The target is the bacterial copper chaperone CopZ: MKTDIIEVDGMTCGHCKSSVEGALTSLNGVSKAEVNLDAKNVTVEYDENMVEVSKMKTEIEDQGFDPK

The starting antibody Fv, numbered sequentially along each chain, is: VH: QVQLVQSGAEVKKPGASVKVSCKGSGYRIGLYWMHWVRQAPGQRLEWIGEILAVLGLIKYNQKFKGRVTLTVDISASTAYMELSSLRSEDTAVYYCARADPGLLGIVSFTIWGQGTLVTVSS VL: DVVMTQSPLSLPVTPGEPASISCRSSQSLLASNGNTYLNWYLQKPGQSPQLLIYGVSNRFSGVPDRFSGSGSGTDFTLKISRVEAEDVGVYYCMQFLQDTATFGQGTKVEIK

Folding the sequences together gives this model.
């Protein structure tokens, strides 16, 4: 299990937070996703053997946000 | 192509219930906020509520709380709106709409179903 | 609930001429994050509503540049620089600042 922080532009509201957290926690291998709107990031706990950060970034992009 | 296709028109008597379906294709329906909006003849659009199925988050317009139930069957890619204890003033076209939060974080209804006419008459 | 008030409610126009629609909210739509939660929708005859403008002035994808939005706080305007026959329908402003979305009464634009 690994923990990473992904910087994400465009998250400004509670609906944004829920959308990103829902999309990430729906990925196999992601156990936790917590958006911090003030810090403009998401903290993820995941199994690095099941999912890569690049896949998480793709899911964030699909929700309409800009991961870095 | 992302689409929302709703169930057909319904005619109901006062006191009955109606359940309108909204089938989404071209995207994963549970990952996006689904909203419901209605429009009575000659009246403005009226927001009913919203649901984000993967997190089980639901919010209703207080006007409808107690009479409306929003659900999503993720495996069937179908959202449902059930309205109970129908009255004549519930006669309206009911729309489902997907919200896209990535438009500067401003909740905007970018994909709409075709609408379902529900007529409540005695 | 935030009350949204549109004027005029009926707007007959001549093709090629400009049109202007006003929308007022009962409270400011500016949030602490700097966003203003005002959108415009068009409902063409026999169709579902479609998004035109989000966040006061941002045209949604595919919306012609003859549509423009402006305003701040509680006063907002949608302008059509040169009305075309396909622009007929009912225009609604909407706010979604807090927990409940609310719409204006609608402005019916039709060719005279």

All structures and binding effects described here are computed predictions, not measurements.

## Step 1: Heavy-chain 32 and 105

Which way do heavy-chain Tyr32Asn and Gly105Arg shift affinity?

Downward, by prediction. Tyr32 hydrogen-bonds to the backbone of target Asp62 and rests against Gln63, whereas Asn32 only grazes Gln63. Arg105 gains packing with target Gly10 and a backbone hydrogen bond to Thr12, and heavy-chain Trp33 bonds to the backbone of target His15. However, heavy-chain Pro101 and Leu104 lose their holds on target Phe65 and Thr12, respectively. Either mutation could be responsible.

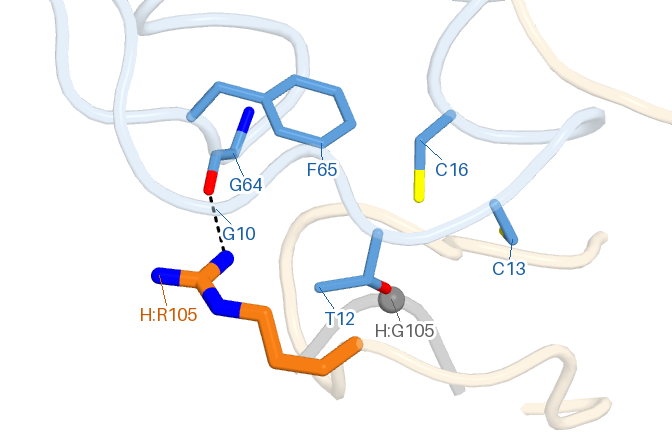
Heavy-chain Gly105Arg, old side chain gray and new orange, with target Gly10, Thr12, Cys13, Cys16, Gly64 and Phe65 in blue. Each close-up shows one of several predicted models, with close polar atoms joined by dashes; only those that persist from model to model count as bonds in the text.

## Step 2: Heavy-chain 32 and 57

What do heavy-chain Tyr32Phe and Leu57Thr do to complex formation?

They are predicted to leave it about the same. Phe32 lacks the hydroxyl that bonds to target Asp62 but still lies against Gln63, while Thr57 gives up a faint contact with target Ser18. The ring at 32 may matter more than its hydroxyl. Neither mutation is kept.

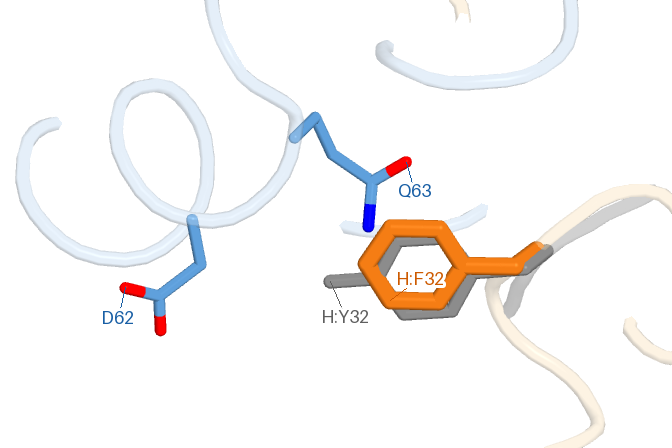
Heavy-chain Tyr32Phe with target Asp62 and Gln63.

## Step 3: Heavy-chain 104

Should I expect heavy-chain Leu104Val to boost binding?

No, expect little change. Leu104 makes a backbone hydrogen bond to target Thr12, while valine only brushes Gly10 and Thr12. That bond appears dispensable, and the parent sequence stays as it is.

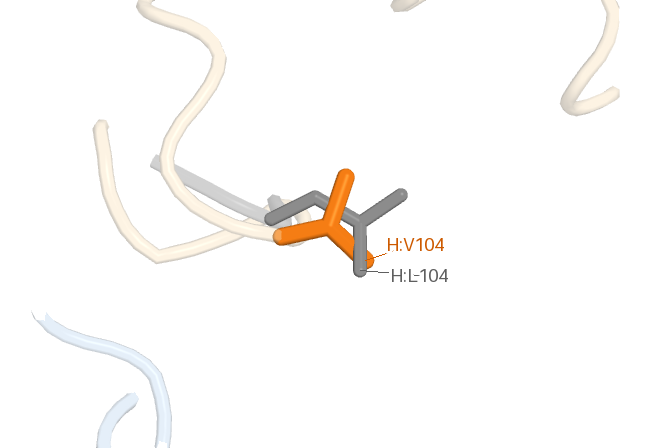
Heavy-chain Leu104Val, with no target residue close enough to draw.

## Step 4: Heavy-chain 50 and 107

Does the variant with heavy-chain Glu50Thr and Val107Ser retain less affinity than the parent sequence?

Yes, it is predicted to retain far less. Both original residues press against target His15, and Glu50 also hydrogen-bonds to it. The variant cannot be placed reliably on CopZ. Threonine may be too short to reach the histidine, and serine offers its ring less nonpolar surface.

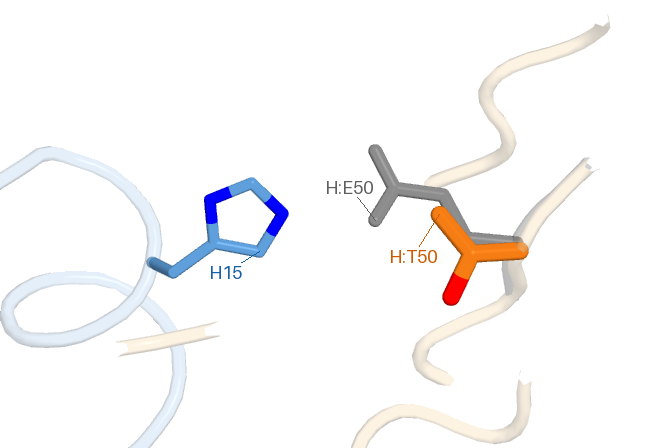
Heavy-chain Glu50Thr, laid onto the parent's pose, with target His15.

## Step 5: Heavy-chain 31 and 52

In which direction do heavy-chain Leu31His and Leu52Ala move affinity?

Predicted affinity drops sharply. In the parent sequence, Leu31 skims target Gly22, Ala23, Ser26, Glu59 and Gln63, while Leu52 sits against target Ser18. No dependable model of the new complex emerges. Alanine plausibly leaves a gap, and a polar ring may fit poorly at 31.

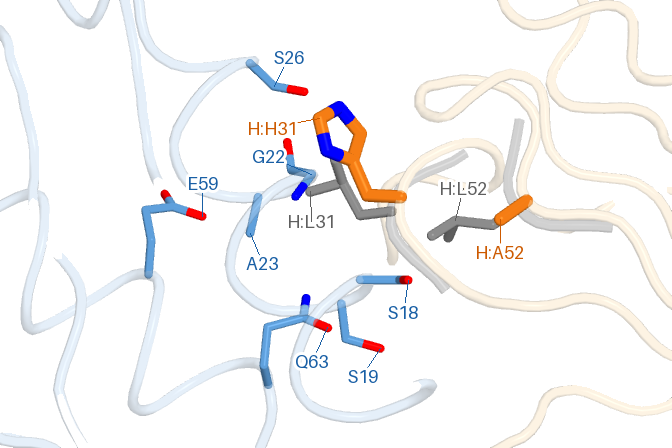
Heavy-chain Leu31His and Leu52Ala, laid onto the parent's pose, with target residues including Ser18, Gly22 and Gln63.

## Step 6: Heavy-chain 30 and light-chain 100

How do heavy-chain Gly30Ala and light-chain Thr100Pro affect complex formation?

It is predicted to be favoured, and both mutations enter the parent sequence. Neither position makes lasting contact with CopZ before or after, so contacts do not explain the gain. Replacing glycine and introducing proline both restrict the backbone, which might steady the loops.

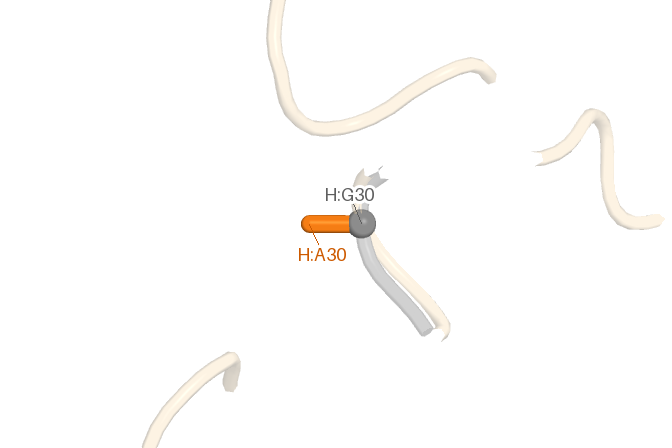
Heavy-chain Gly30Ala, with no target residue close enough to draw.

## Step 7: Heavy-chain 52 and 55

Should I expect stronger binding from heavy-chain Leu52His and Leu55Asn?

No, expect a steep decline. Both leucines cover target Ser18, and Leu55 also lies over target Gly22. Such small residues leave a helix surface open to nonpolar side chains. Polar replacements probably suit it less well, although the variant's binding geometry is too uncertain to show how.

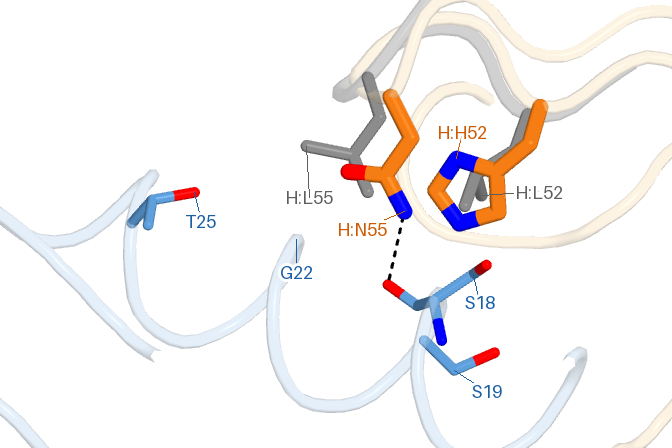
Heavy-chain Leu52His and Leu55Asn with target Ser18, Ser19, Gly22 and Thr25.

## Step 8: Heavy-chain 31 and 54

Do heavy-chain Leu31Tyr and Val54Gln leave less affinity than the parent sequence has?

Yes, far less in the prediction. Leu31 lightly meets target Gly22, Ala23, Ser26 and Gln63, and Val54 fits against target Gly22. The variant has no trustworthy placement. Both replacements are larger and more polar, so either might disturb this close approach.

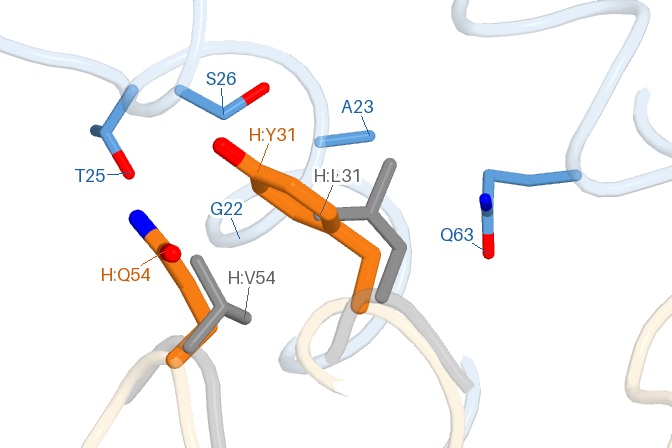
Heavy-chain Leu31Tyr and Val54Gln, laid onto the parent's pose, with target Gly22, Ala23, Thr25, Ser26 and Gln63.

## Step 9: Heavy-chain 33 and light-chain 97

Which way does affinity move with heavy-chain Trp33Phe and light-chain Leu97Ile?

It is predicted to rise, and both mutations are carried forward. Phe33 lies against target His15 and Ser18 as tryptophan does, and neither residue at light-chain 97 steadily touches CopZ. Elsewhere, heavy-chain Arg28 adds a salt bridge to target Asp62. That may contribute, but this step alone cannot assign credit to either mutation.

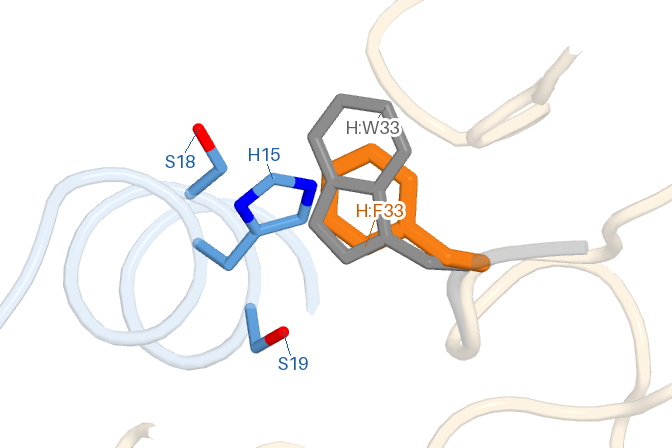
Heavy-chain Trp33Phe with target His15, Ser18 and Ser19.

## Step 10: Heavy-chain 31 and 102

What happens to complex formation with heavy-chain Leu31Gln and Gly102Met?

It is predicted to be strongly disfavoured. Leu31 skims the target helices, and Gly102 brushes target Gln63, Gly64 and Phe65. With no reliable structure for the variant, the cause is uncertain: methionine may lack room where glycine fits, or glutamine may be too polar for position 31.

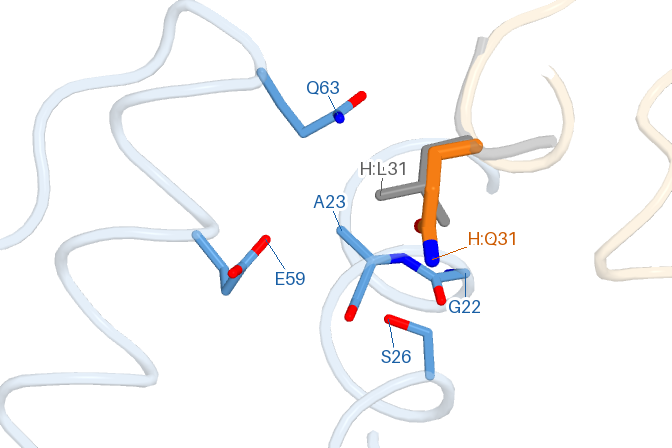
Heavy-chain Leu31Gln, laid onto the parent's pose, with target Gly22, Ala23, Ser26, Glu59 and Gln63.

## Step 11: Heavy-chain 54

Is heavy-chain Val54Asp likely to boost binding?

No, expect a large decline. Valine rests on target Gly22, and this single mutation leaves the antibody without a convincing bound arrangement. Burying a carboxylate against glycine would strip away water with no opposite charge to compensate. A need for a compact nonpolar residue here would also fit step 8.

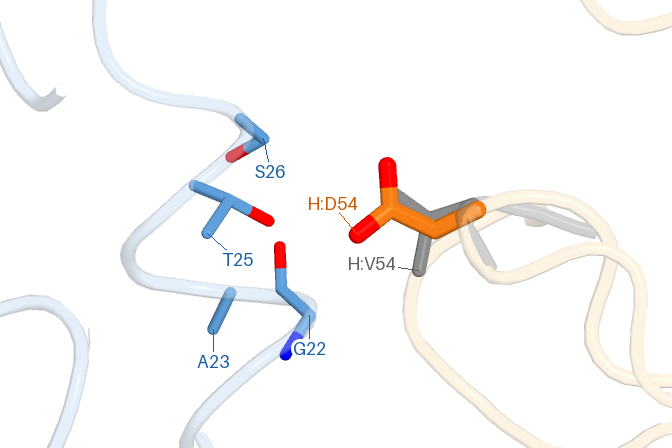
Heavy-chain Val54Asp, laid onto the parent's pose, with target Gly22, Ala23, Thr25 and Ser26.

## Step 12: Heavy-chain 101

Does the heavy-chain Pro101Val variant retain less affinity than the parent sequence?

No, it is predicted to hold more, and the mutation is kept. Proline at this stage contacts target Ser19 and Phe65. Valine keeps Phe65 and trades Ser19 for His15. Its branched nonpolar side chain may better fill the space between the two target rings.

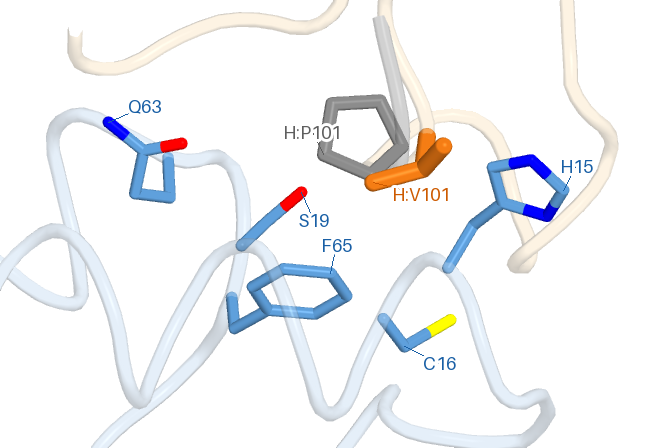
Heavy-chain Pro101Val with target His15, Cys16, Ser19, Gln63 and Phe65.

## Step 13: Heavy-chain 52 and 57

In which direction do heavy-chain Leu52Lys and Leu57Lys shift affinity?

Far downward, by prediction. Leu52 sits against target Ser18, which Leu57 only grazes, and the variant cannot be positioned with any certainty. Long, charged side chains probably suit this uncharged patch poorly. Alanine, histidine and lysine at 52 all accompany large losses, though always alongside a second mutation.

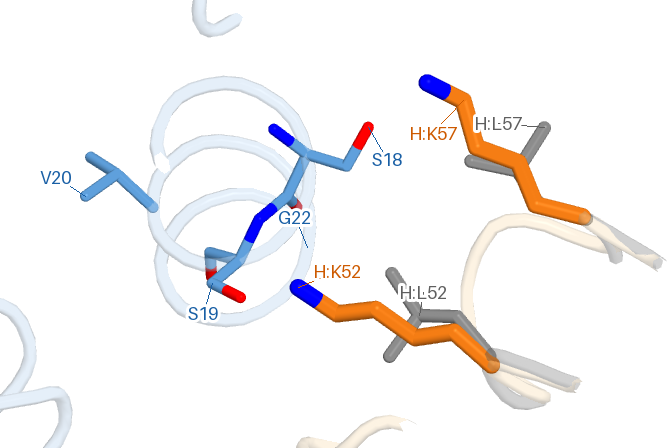
Heavy-chain Leu52Lys and Leu57Lys, laid onto the parent's pose, with target Ser18, Ser19, Val20 and Gly22.

## Step 14: Heavy-chain 33

How does the reversal heavy-chain Phe33Trp affect complex formation?

It is predicted to be essentially unaffected, so Phe33 stays. Tryptophan keeps the packing with target His15 and Ser18 and adds hydrogen bonds to Ser19 and the His15 backbone, while heavy-chain Val101 gains contact with target Cys16. These extras bring no clear benefit. Since either ring serves, the gain in step 9 may owe more to light-chain Leu97Ile.

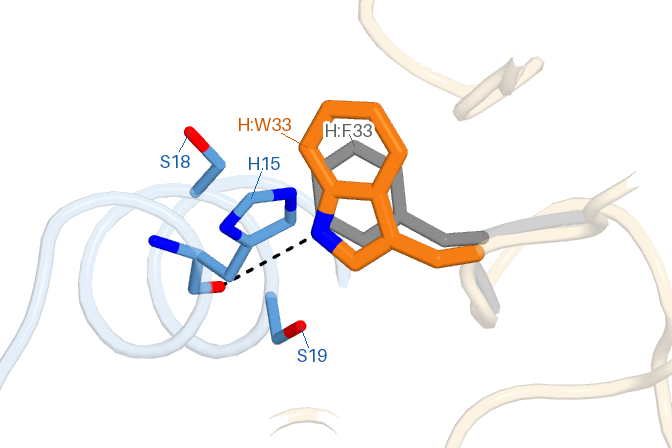
Heavy-chain Phe33Trp with target His15, Ser18 and Ser19.

## Step 15: Heavy-chain 104

Should I expect tighter binding from heavy-chain Leu104Ile?

No, expect about the same. In the current parent sequence, leucine only brushes target Thr12, and isoleucine does likewise. As in step 3, the exact shape of this aliphatic side chain seems unimportant. Leucine stays.

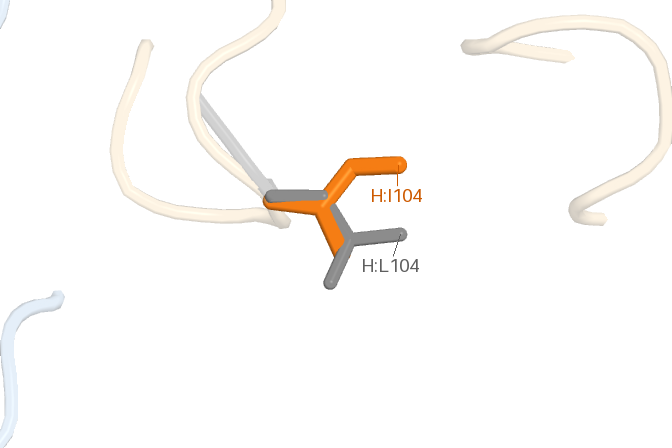
Heavy-chain Leu104Ile, with no target residue close enough to draw.

## Step 16: Heavy-chain 57

Does heavy-chain Leu57Gln leave less affinity than the parent sequence has?

No, predicted affinity is about equal, and the mutation is not kept. Glutamine turns a glancing contact with target Ser18 into a hydrogen bond, which may merely replace bonds that both partners otherwise make with water.

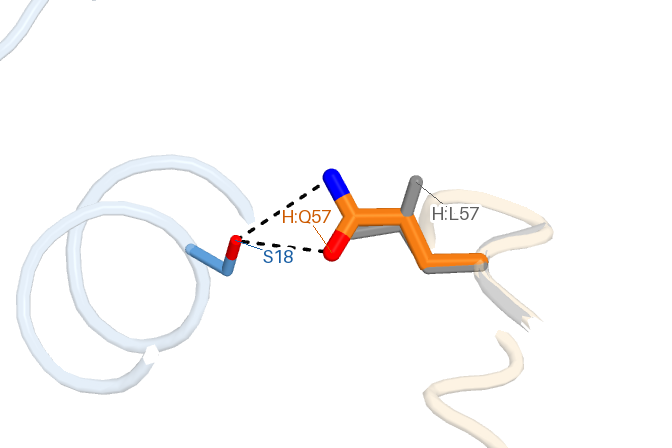
Heavy-chain Leu57Gln with target Ser18.

## What CopZ wants from a binder

The best design carries heavy-chain Gly30Ala, Trp33Phe and Pro101Val with light-chain Leu97Ile and Thr100Pro. It is predicted to bind far better than the starting antibody, and its interface is modelled with confidence.

Its sequence is: VH: QVQLVQSGAEVKKPGASVKVSCKGSGYRIALYFMHWVRQAPGQRLEWIGEILAVLGLIKYNQKFKGRVTLTVDISASTAYMELSSLRSEDTAVYYCARADVGLLGIVSFTIWGQGTLVTVSS VL: DVVMTQSPLSLPVTPGEPASISCRSSQSLLASNGNTYLNWYLQKPGQSPQLLIYGVSNRFSGVPDRFSGSGSGTDFTLKISRVEAEDVGVYYCMQFIQDPATFGQGTKVEIK

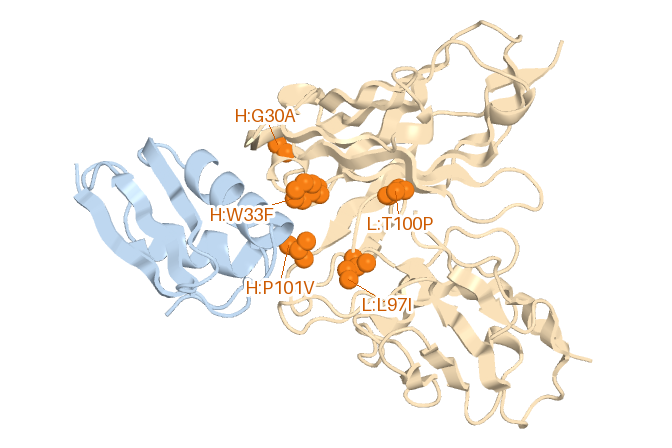
The final complex, with CopZ pale blue, the antibody pale orange and side chains that differ from the start as orange spheres.

The predictions favour surrounding target His15 with heavy-chain residues: a hydrogen-bonding Glu50, phenylalanine or tryptophan at 33, and valines at 101 and 107, with Val101 also reaching target Phe65. Over target Ser18 and Gly22, they favour nonpolar heavy-chain Leu52, Val54 and Leu55, with Leu31 nearby. Of these four, only Val54 is tested alone.

Heavy-chain Arg28 supplies a positive charge for target Glu59 and Asp62, and an aromatic ring at heavy-chain 32 appears to suit target Gln63. Light-chain Asn33 and Asn35 hydrogen-bond to target Thr12, though they, like Arg28, are never varied. Heavy-chain 57 tolerates neutral polar residues, heavy-chain 104 accepts other aliphatic ones, and loop mutations outside the contact surface can help.

The predictions argue against charged or polar residues over target Gly22, against disturbing the heavy-chain leucines at 31, 52 and 55, and against trimming heavy-chain Glu50 and Val107 together. They favour close nonpolar fit along the target helix over simply adding hydrogen bonds.